# Mutating a nanobody against a bacterial Roadblock/LC7 domain-containing protein

Target, a bacterial Roadblock/LC7 domain-containing protein: MKLHPEAEAFCREKLGGLIDRCEGAYGAILSTIDGNELTAATQRELPTSRIAAMSSSLVALGETMAREARQQACKFVIVENSDGYAVTMRITPRLVLTSFAGKQANLGMLLSSSRATADVIASSVKTS

Starting nanobody, numbered sequentially rather than by an antibody scheme: QVQLVESGGSLVQPGGSLRLSCAASGRTSRIYAIGWFRQAPGKEREFVAAIRWRDGSTNYADSAKGRFTLSRDNTKNTVYLQMNSLKPDDTAVYYCAAMKLKRETYPAENFDYWGQGTQVTVSS

Here is the predicted structure of the unmutated complex.
Amino acid sequence: MKLHPEAEAFCREKLGGLIDRCEGAYGAILSTIDGNELTAATQRELPTSRIAAMSSSLVALGETMAREARQQACKFVIVENSDGYAVTMRITPRLVLTSFAGKQANLGMLLSSSRATADVIASSVKTS
Amino acid sequence: QVQLVESGGSLVQPGGSLRLSCAASGRTSRIYAIGWFRQAPGKEREFVAAIRWRDGSTNYADSAKGRFTLSRDNTKNTVYLQMNSLKPDDTAVYYCAAMKLKRETYPAENFDYWGQGTQVTVSS
């Protein structure tokens, strides 16, 4: 699956906005649930194609865990690391958003900014 | 959000050397790369060189290779363009620019913040 050039540019702009609004954020990747990278905005060198594949697996496991625990929908998968955070989420039946921020970032802000960005992108994909 | 100030532009003789400085301030953690561009009278702005902020990797236009060296002072938010073997064709206003997000190429439209420019004149 690939985005039309206009849709890709729009999505990349919105990912850039996430990074700009969220202090400490340095990367955001839009990908398919099958693990294929669609577009990315980064301030650091990141292996975005490999991360897209990993994000697909994280979402699948998070959704399975939520279902098995009877917690309904999986909203976020959060990986807190020594030097930062990774947050991944399904934003439509086919699309995944993954964002990265440094350890100094506010996790709540990262989560809320990621969800806001996801909602904007999900609206755009539906209409195109 | 990022301010860039160039300095070091001057009149020099052909074959001479000049060092330009670009001081960055503001939200410099938002910089992916710093580039130098130049614009000669009657010409479009052209890429000269770029340096990635975090790892110091450089990229040079063909016209700059072998003559110009781009470096960063790790203790300051300053980038230097050392220009050697200057030619009259190097006469231009030189601009420092900052790229916020990674892009694969260095056209001027990929840069988000720009300095005021510094004049370099190479004349006999």

Every structure here is predicted, and each binding outcome is computed from the modelled interface rather than measured.

1. The first mutant carries R30P in CDR1 of the starting nanobody, which has no reliable placement on the target and so no contacts to assign. The predicted verdict is destabilizing for binding. The mutant cannot be placed either, so contacts offer no explanation, and the starting design remains the parent.

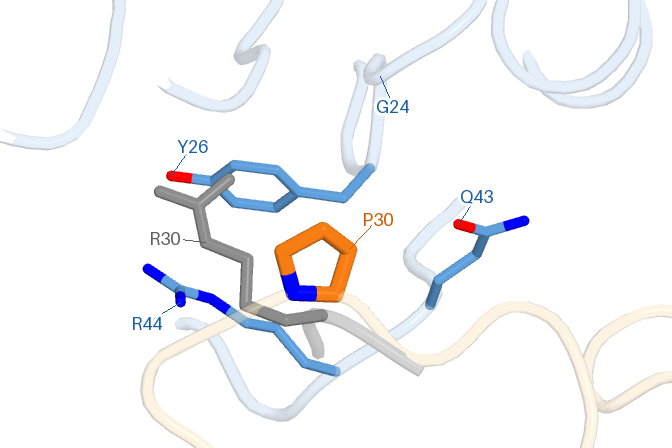
R30P near target G24, Y26, Q43 and R44, with the old binder laid onto the new pose, the old side chain gray, the new one orange and target residues blue. Only one of the repeated predictions is pictured each time, with dashes for its possible hydrogen bonds; the discussion ignores those that don't recur across predictions.

2. R30H is paired with R54S in CDR2, replacing arginines that have no defined partners. Together they are predicted to weaken binding. The pose is still uncertain, neither mutation can be singled out, and the parent stays.

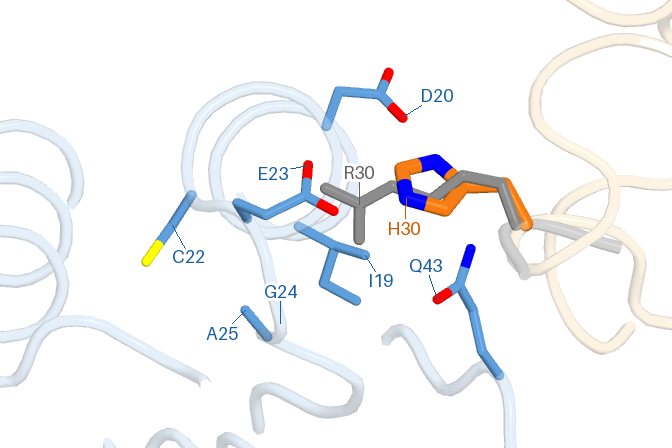
R30H beside target I19, C22, A25 and Q43.

3. R52N and R54S in CDR2 come with Y106L and A108E in CDR3, again with no known contacts beforehand. The result is a predicted loss of affinity. No credible binding mode emerges to explain it, and the set is dropped.

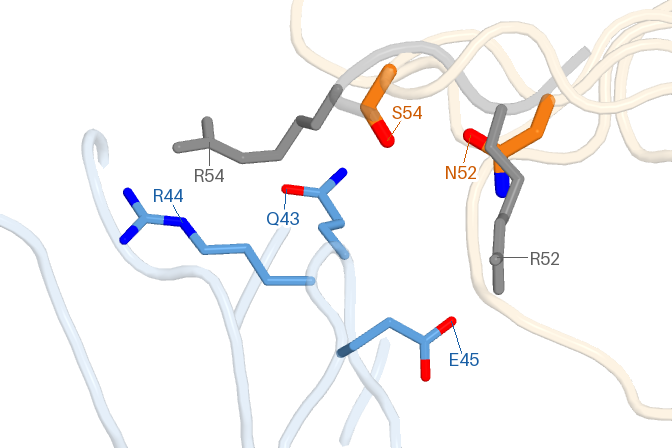
R54S and R52N near target Q43, R44 and E45.

4. L101F and R103K change CDR3 of the same unplaced parent. Introducing them raises predicted affinity, and this mutant becomes the parent. There is now a defined pose, with binder F101 lying against target G16 and I19 on a helix, A41 and T42 on a strand, and Q43 in a loop. Binder K103 makes no lasting contact. The ring probably anchors the complex by bridging helix and strand, although the mutations are not tested separately.

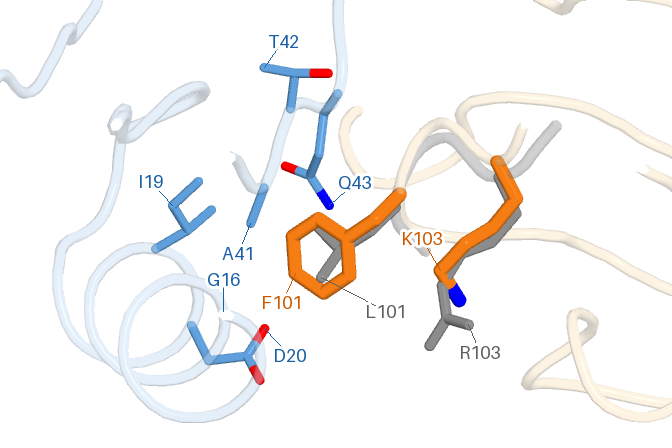
L101F and R103K with target G16, I19, A41, T42 and Q43.

5. R30N is combined with the reversion F101L. In the parent, R30 hydrogen-bonds to target Q43 and the backbone of I19, C22 and A25, while binder F101 covers the patch between helix and strand. In this model, the pair appears to leave the nanobody far worse at binding, and the parent is kept. The defined pose is lost. Asparagine is probably too short to reach that backbone, and leucine offers less packing surface than a ring.

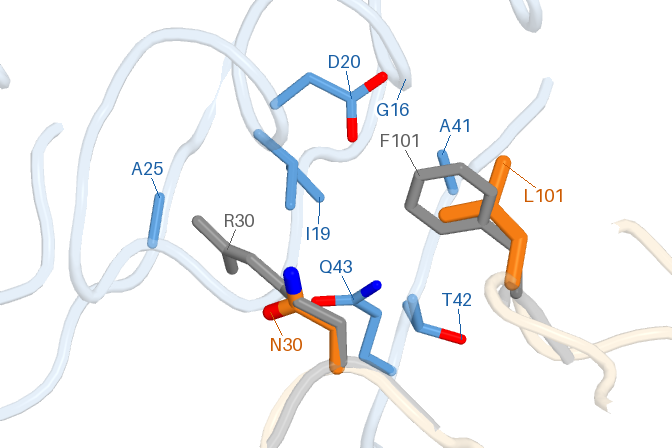
R30N and F101L, laid onto the parent's pose, with target G16, I19, A25, A41 and Q43.

6. R27Y and K100I replace side chains that form salt bridges with target E23 and D20, respectively. The backbone of binder K100 also bonds to target Q43. The computed verdict is strongly destabilizing for binding, so neither is retained. The nanobody no longer docks convincingly, plausibly because uncharged side chains cannot pair with those carboxylates.

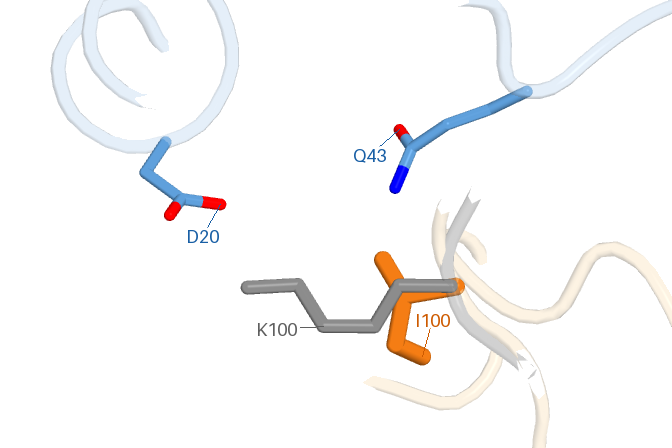
K100I, laid onto the parent's pose, with target D20 and Q43.

7. K102Y alone replaces a lysine that lies along target E45, forms a salt bridge with it, and pairs backbone to backbone with target T42. The mutation is predicted to weaken binding greatly, and the parent stands. No dependable pose remains. Tyrosine removes the charge, and its bulk may also disturb the backbone pairing.

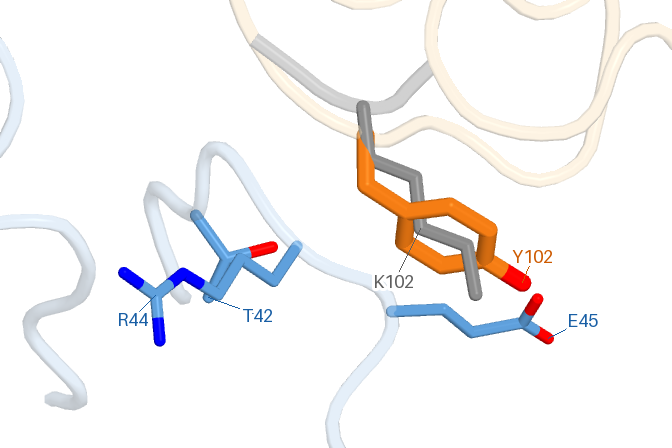
K102Y beside target T42, R44 and E45.

8. R30K comes with S57G in CDR2. Binder R30 bonds to Q43 and the backbone of I19, C22 and A25 on the target, whereas binder S57 has no consistent partner. The mutant shows a predicted affinity gain and becomes the parent. Its K30 keeps the bonds to the target backbone and its own backbone bond to Q43, and binder R27 gains a bond to the backbone of target D20. Binder G57 stays out of contact. A compact ammonium group may suit the clustered carbonyls better than a flat guanidinium, though the glycine could contribute indirectly.

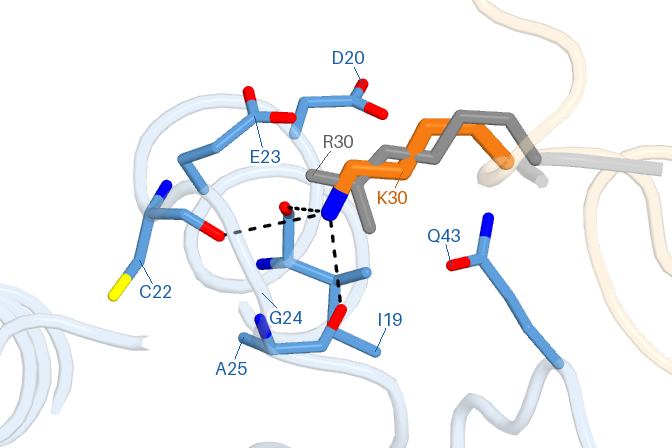
R30K among target I19, D20, C22, A25 and Q43.

9. R54Y replaces a binder arginine that rests against target R44, with their positive charges close together. Introducing the tyrosine raises predicted affinity, and it is carried forward. It still packs against R44 and adds a hydrogen bond to it. The likely benefit is that contact is preserved while the repulsion disappears.

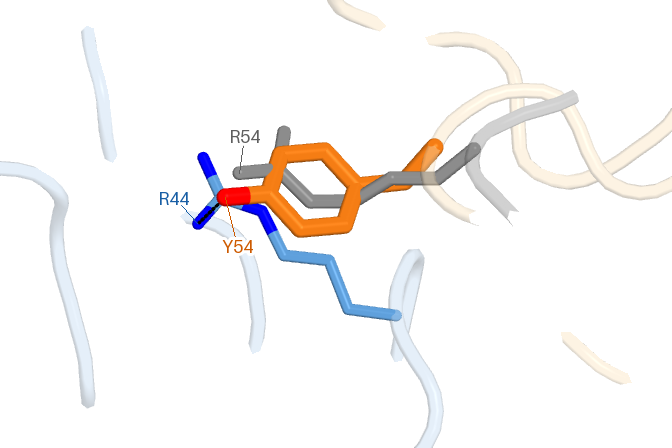
R54Y beside target R44.

10. Y32F in CDR1 is paired with R52L. Binder Y32 touches target Q43 and E45 and hydrogen-bonds to the latter, while binder R52 forms a salt bridge with E45. In this model, the mutant appears about as good at binding as the parent, which is kept. Binder F32 now lies against target Q43 and R44, and the leucine against E45. Binder D55 gains packing and a hydrogen bond to the E45 backbone, which may offset the lost polar contacts.

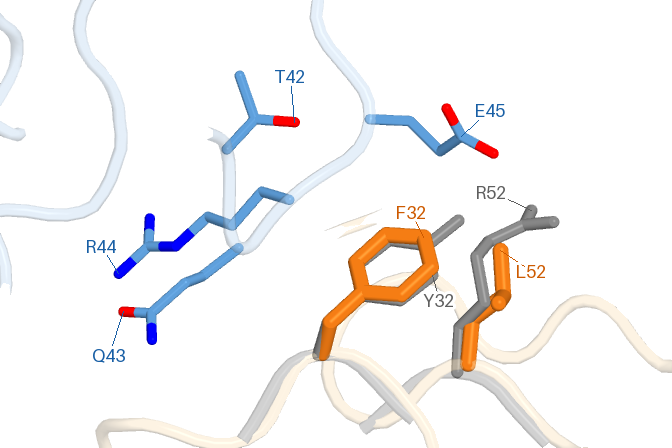
Y32F and R52L with target Q43, R44 and E45.

11. I31L, R52S, F101L and K102T are made together. Binder I31 only grazes target Q43, but binder R52 and K102 both pair with target E45, and F101 fills the patch around target I19. The predicted effect is severely destabilizing for binding, and the parent is unchanged. The complex loses its defined arrangement. Removing the ring and the lysine is the likeliest cause, given the earlier mutants, but the effects cannot be separated.

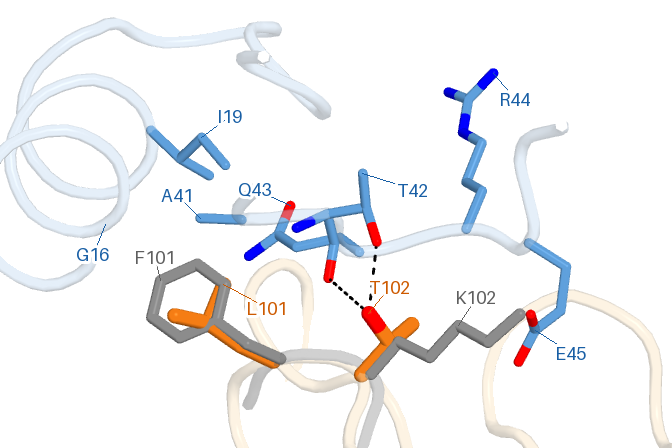
F101L and K102T with target G16, I19, T42, Q43 and E45.

12. R52N, Y54S, F101L and K102Y replace the binder's salt-bridge partners for target E45, its tyrosine against target R44 and its ring against target I19. The combination is predicted to weaken binding sharply and is discarded. Again the nanobody has no trustworthy placement. K102Y does that on its own, so this says little about the other mutations.

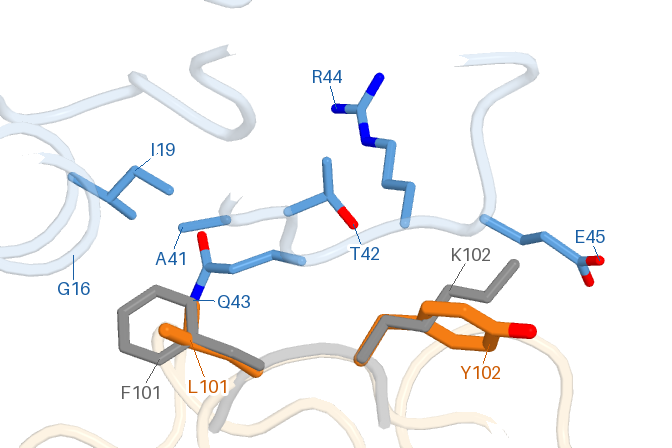
F101L and K102Y with target G16, I19, T42, Q43 and E45.

13. R52L returns alongside Y54W, D55E and P107A. In the parent, R52 pairs with target E45, Y54 bonds to target R44, D55 just brushes target E45, and P107 has no persistent contact. The outcome is a predicted affinity gain, and the whole set enters the parent. Binder L52 packs against target E45, and W54 against target R44, which binder Y32 now also touches. Binder E55 reaches both target residues and bonds to the E45 backbone. A broader ring and a longer acidic side chain probably enclose this loop better, though no single mutation can take the credit.

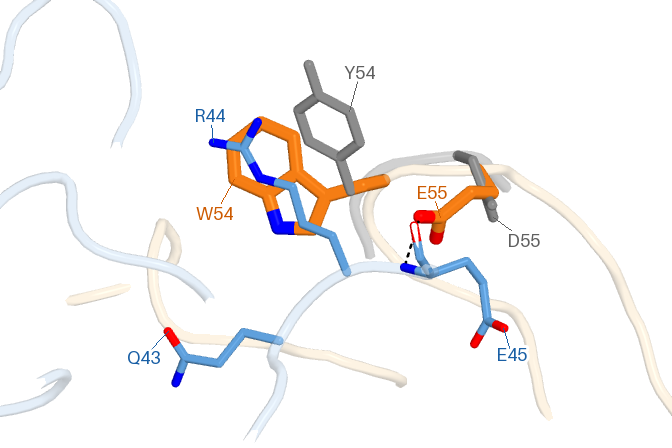
Y54W and D55E beside target Q43, R44 and E45.

14. F101Y adds a hydroxyl to the ring that sits against target G16, I19, A41 and Q43. Introducing it lowers predicted affinity, so phenylalanine stays. The tyrosine hydrogen-bonds to target D20 and the G16 backbone but loses contact with A41. The new bonds presumably do not repay the cost of desolvating the hydroxyl and reseating the ring.

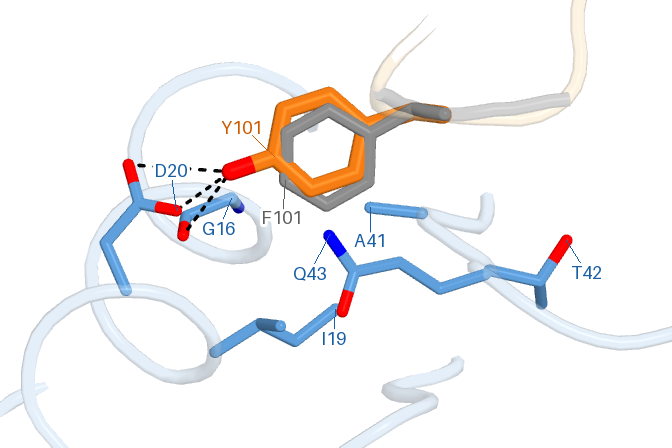
F101Y among target G16, I19, D20, A41 and Q43.

15. F101Y is now combined with K102R, changing both that ring and the lysine that holds target T42 and E45. In this model, the pair appears to leave the nanobody worse at binding, and the parent is retained. Binder R102 keeps the backbone pairing and salt bridge but no longer packs along target E45, and the tyrosine again misses target A41. F101Y could account for the loss, and arginine does not rescue it.

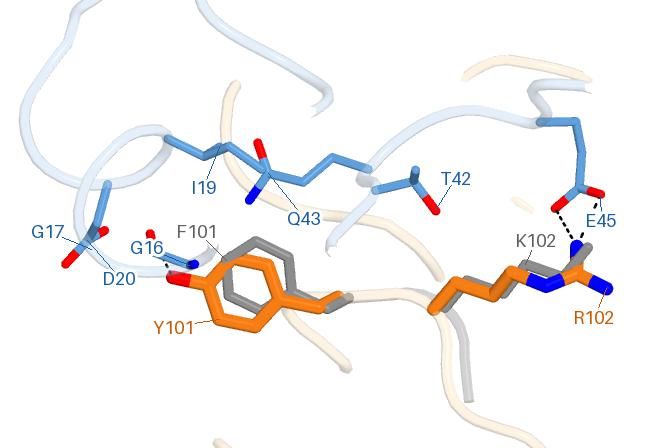
F101Y and K102R with target G16, I19, T42, Q43 and E45.

16. W54Y and E55D revert the binder residues that cover target R44 and E45. The computed verdict is roughly neutral for binding, and the parent stays. The tyrosine regains its hydrogen bond to R44, and the aspartate holds the E45 backbone despite the nearby like charge. Either pair seems adequate, which suggests that the gain in mutant 13 is not simply due to larger side chains here.

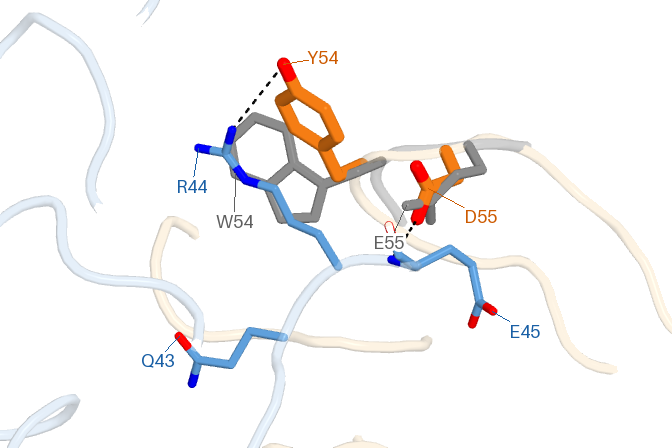
W54Y and E55D beside target Q43, R44 and E45.

17. K30H and I31Q change neighbours in CDR1. Binder K30 bonds to the backbone of target I19, C22 and A25, while I31 makes only glancing contact with target Q43. The mutations are predicted to weaken binding greatly and are not kept. The pose shifts, leaving the histidine skimming target I19, D20 and Q43 and the glutamine without a stable partner, and binder R27 loses its salt bridge to target E23. Histidine probably lacks the reach and charge for this site, though I31Q may share the blame.

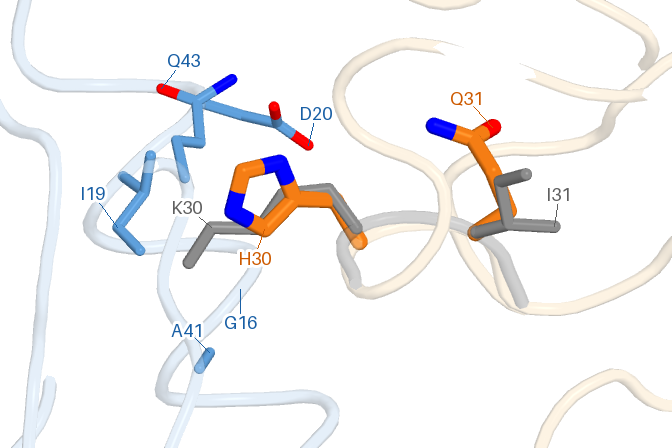
K30H and I31Q near target I19, D20 and Q43, with the old binder laid onto the new pose.

The best design overall is mutant 13: QVQLVESGGSLVQPGGSLRLSCAASGRTSKIYAIGWFRQAPGKEREFVAAILWWEGGTNYADSAKGRFTLSRDNTKNTVYLQMNSLKPDDTAVYYCAAMKFKKETYAAENFDYWGQGTQVTVSS

It carries R30K, R52L, R54W, D55E, S57G, L101F, R103K and P107A. Its interface is modelled with confidence, and it is predicted to bind far better than the starting nanobody.

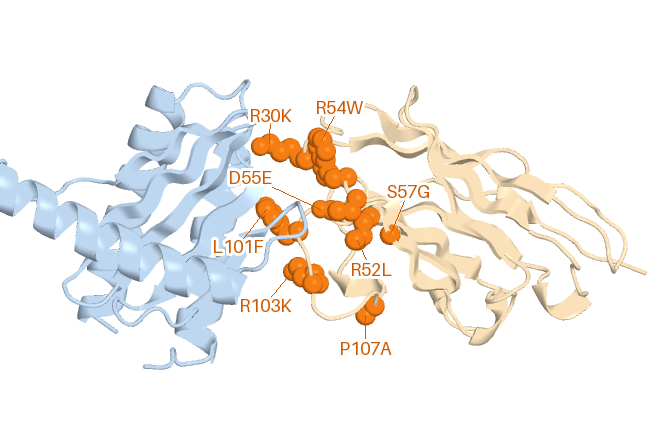
The final complex, with the target pale blue, the binder pale orange and side chains that differ from the start as orange spheres.

The predictions favor a binder anchored through positions 30, 101 and 102. Position 101 suits phenylalanine, whose nonpolar ring covers target G16, I19, A41 and Q43. Position 102 suits lysine, which pairs with target E45 while its backbone bonds to target T42. Position 30 calls for a long, positive side chain, lysine in the best design, to reach the backbone of target I19, C22 and A25. Binder R27 and K100 add salt bridges to target E23 and D20, and losing them together is predicted to be very costly.

Around target R44 and E45, the predictions allow more latitude. They favor tyrosine or tryptophan at binder position 54 and accept either acidic residue at 55, arginine or leucine at 52, and tyrosine or phenylalanine at 32, at least in the combinations tried. They argue against a positive charge facing target R44 and against tyrosine at binder 101 or 102. On the less direct evidence of combined mutations, they also disfavor leucine at 101 and shorter, uncharged side chains at 30.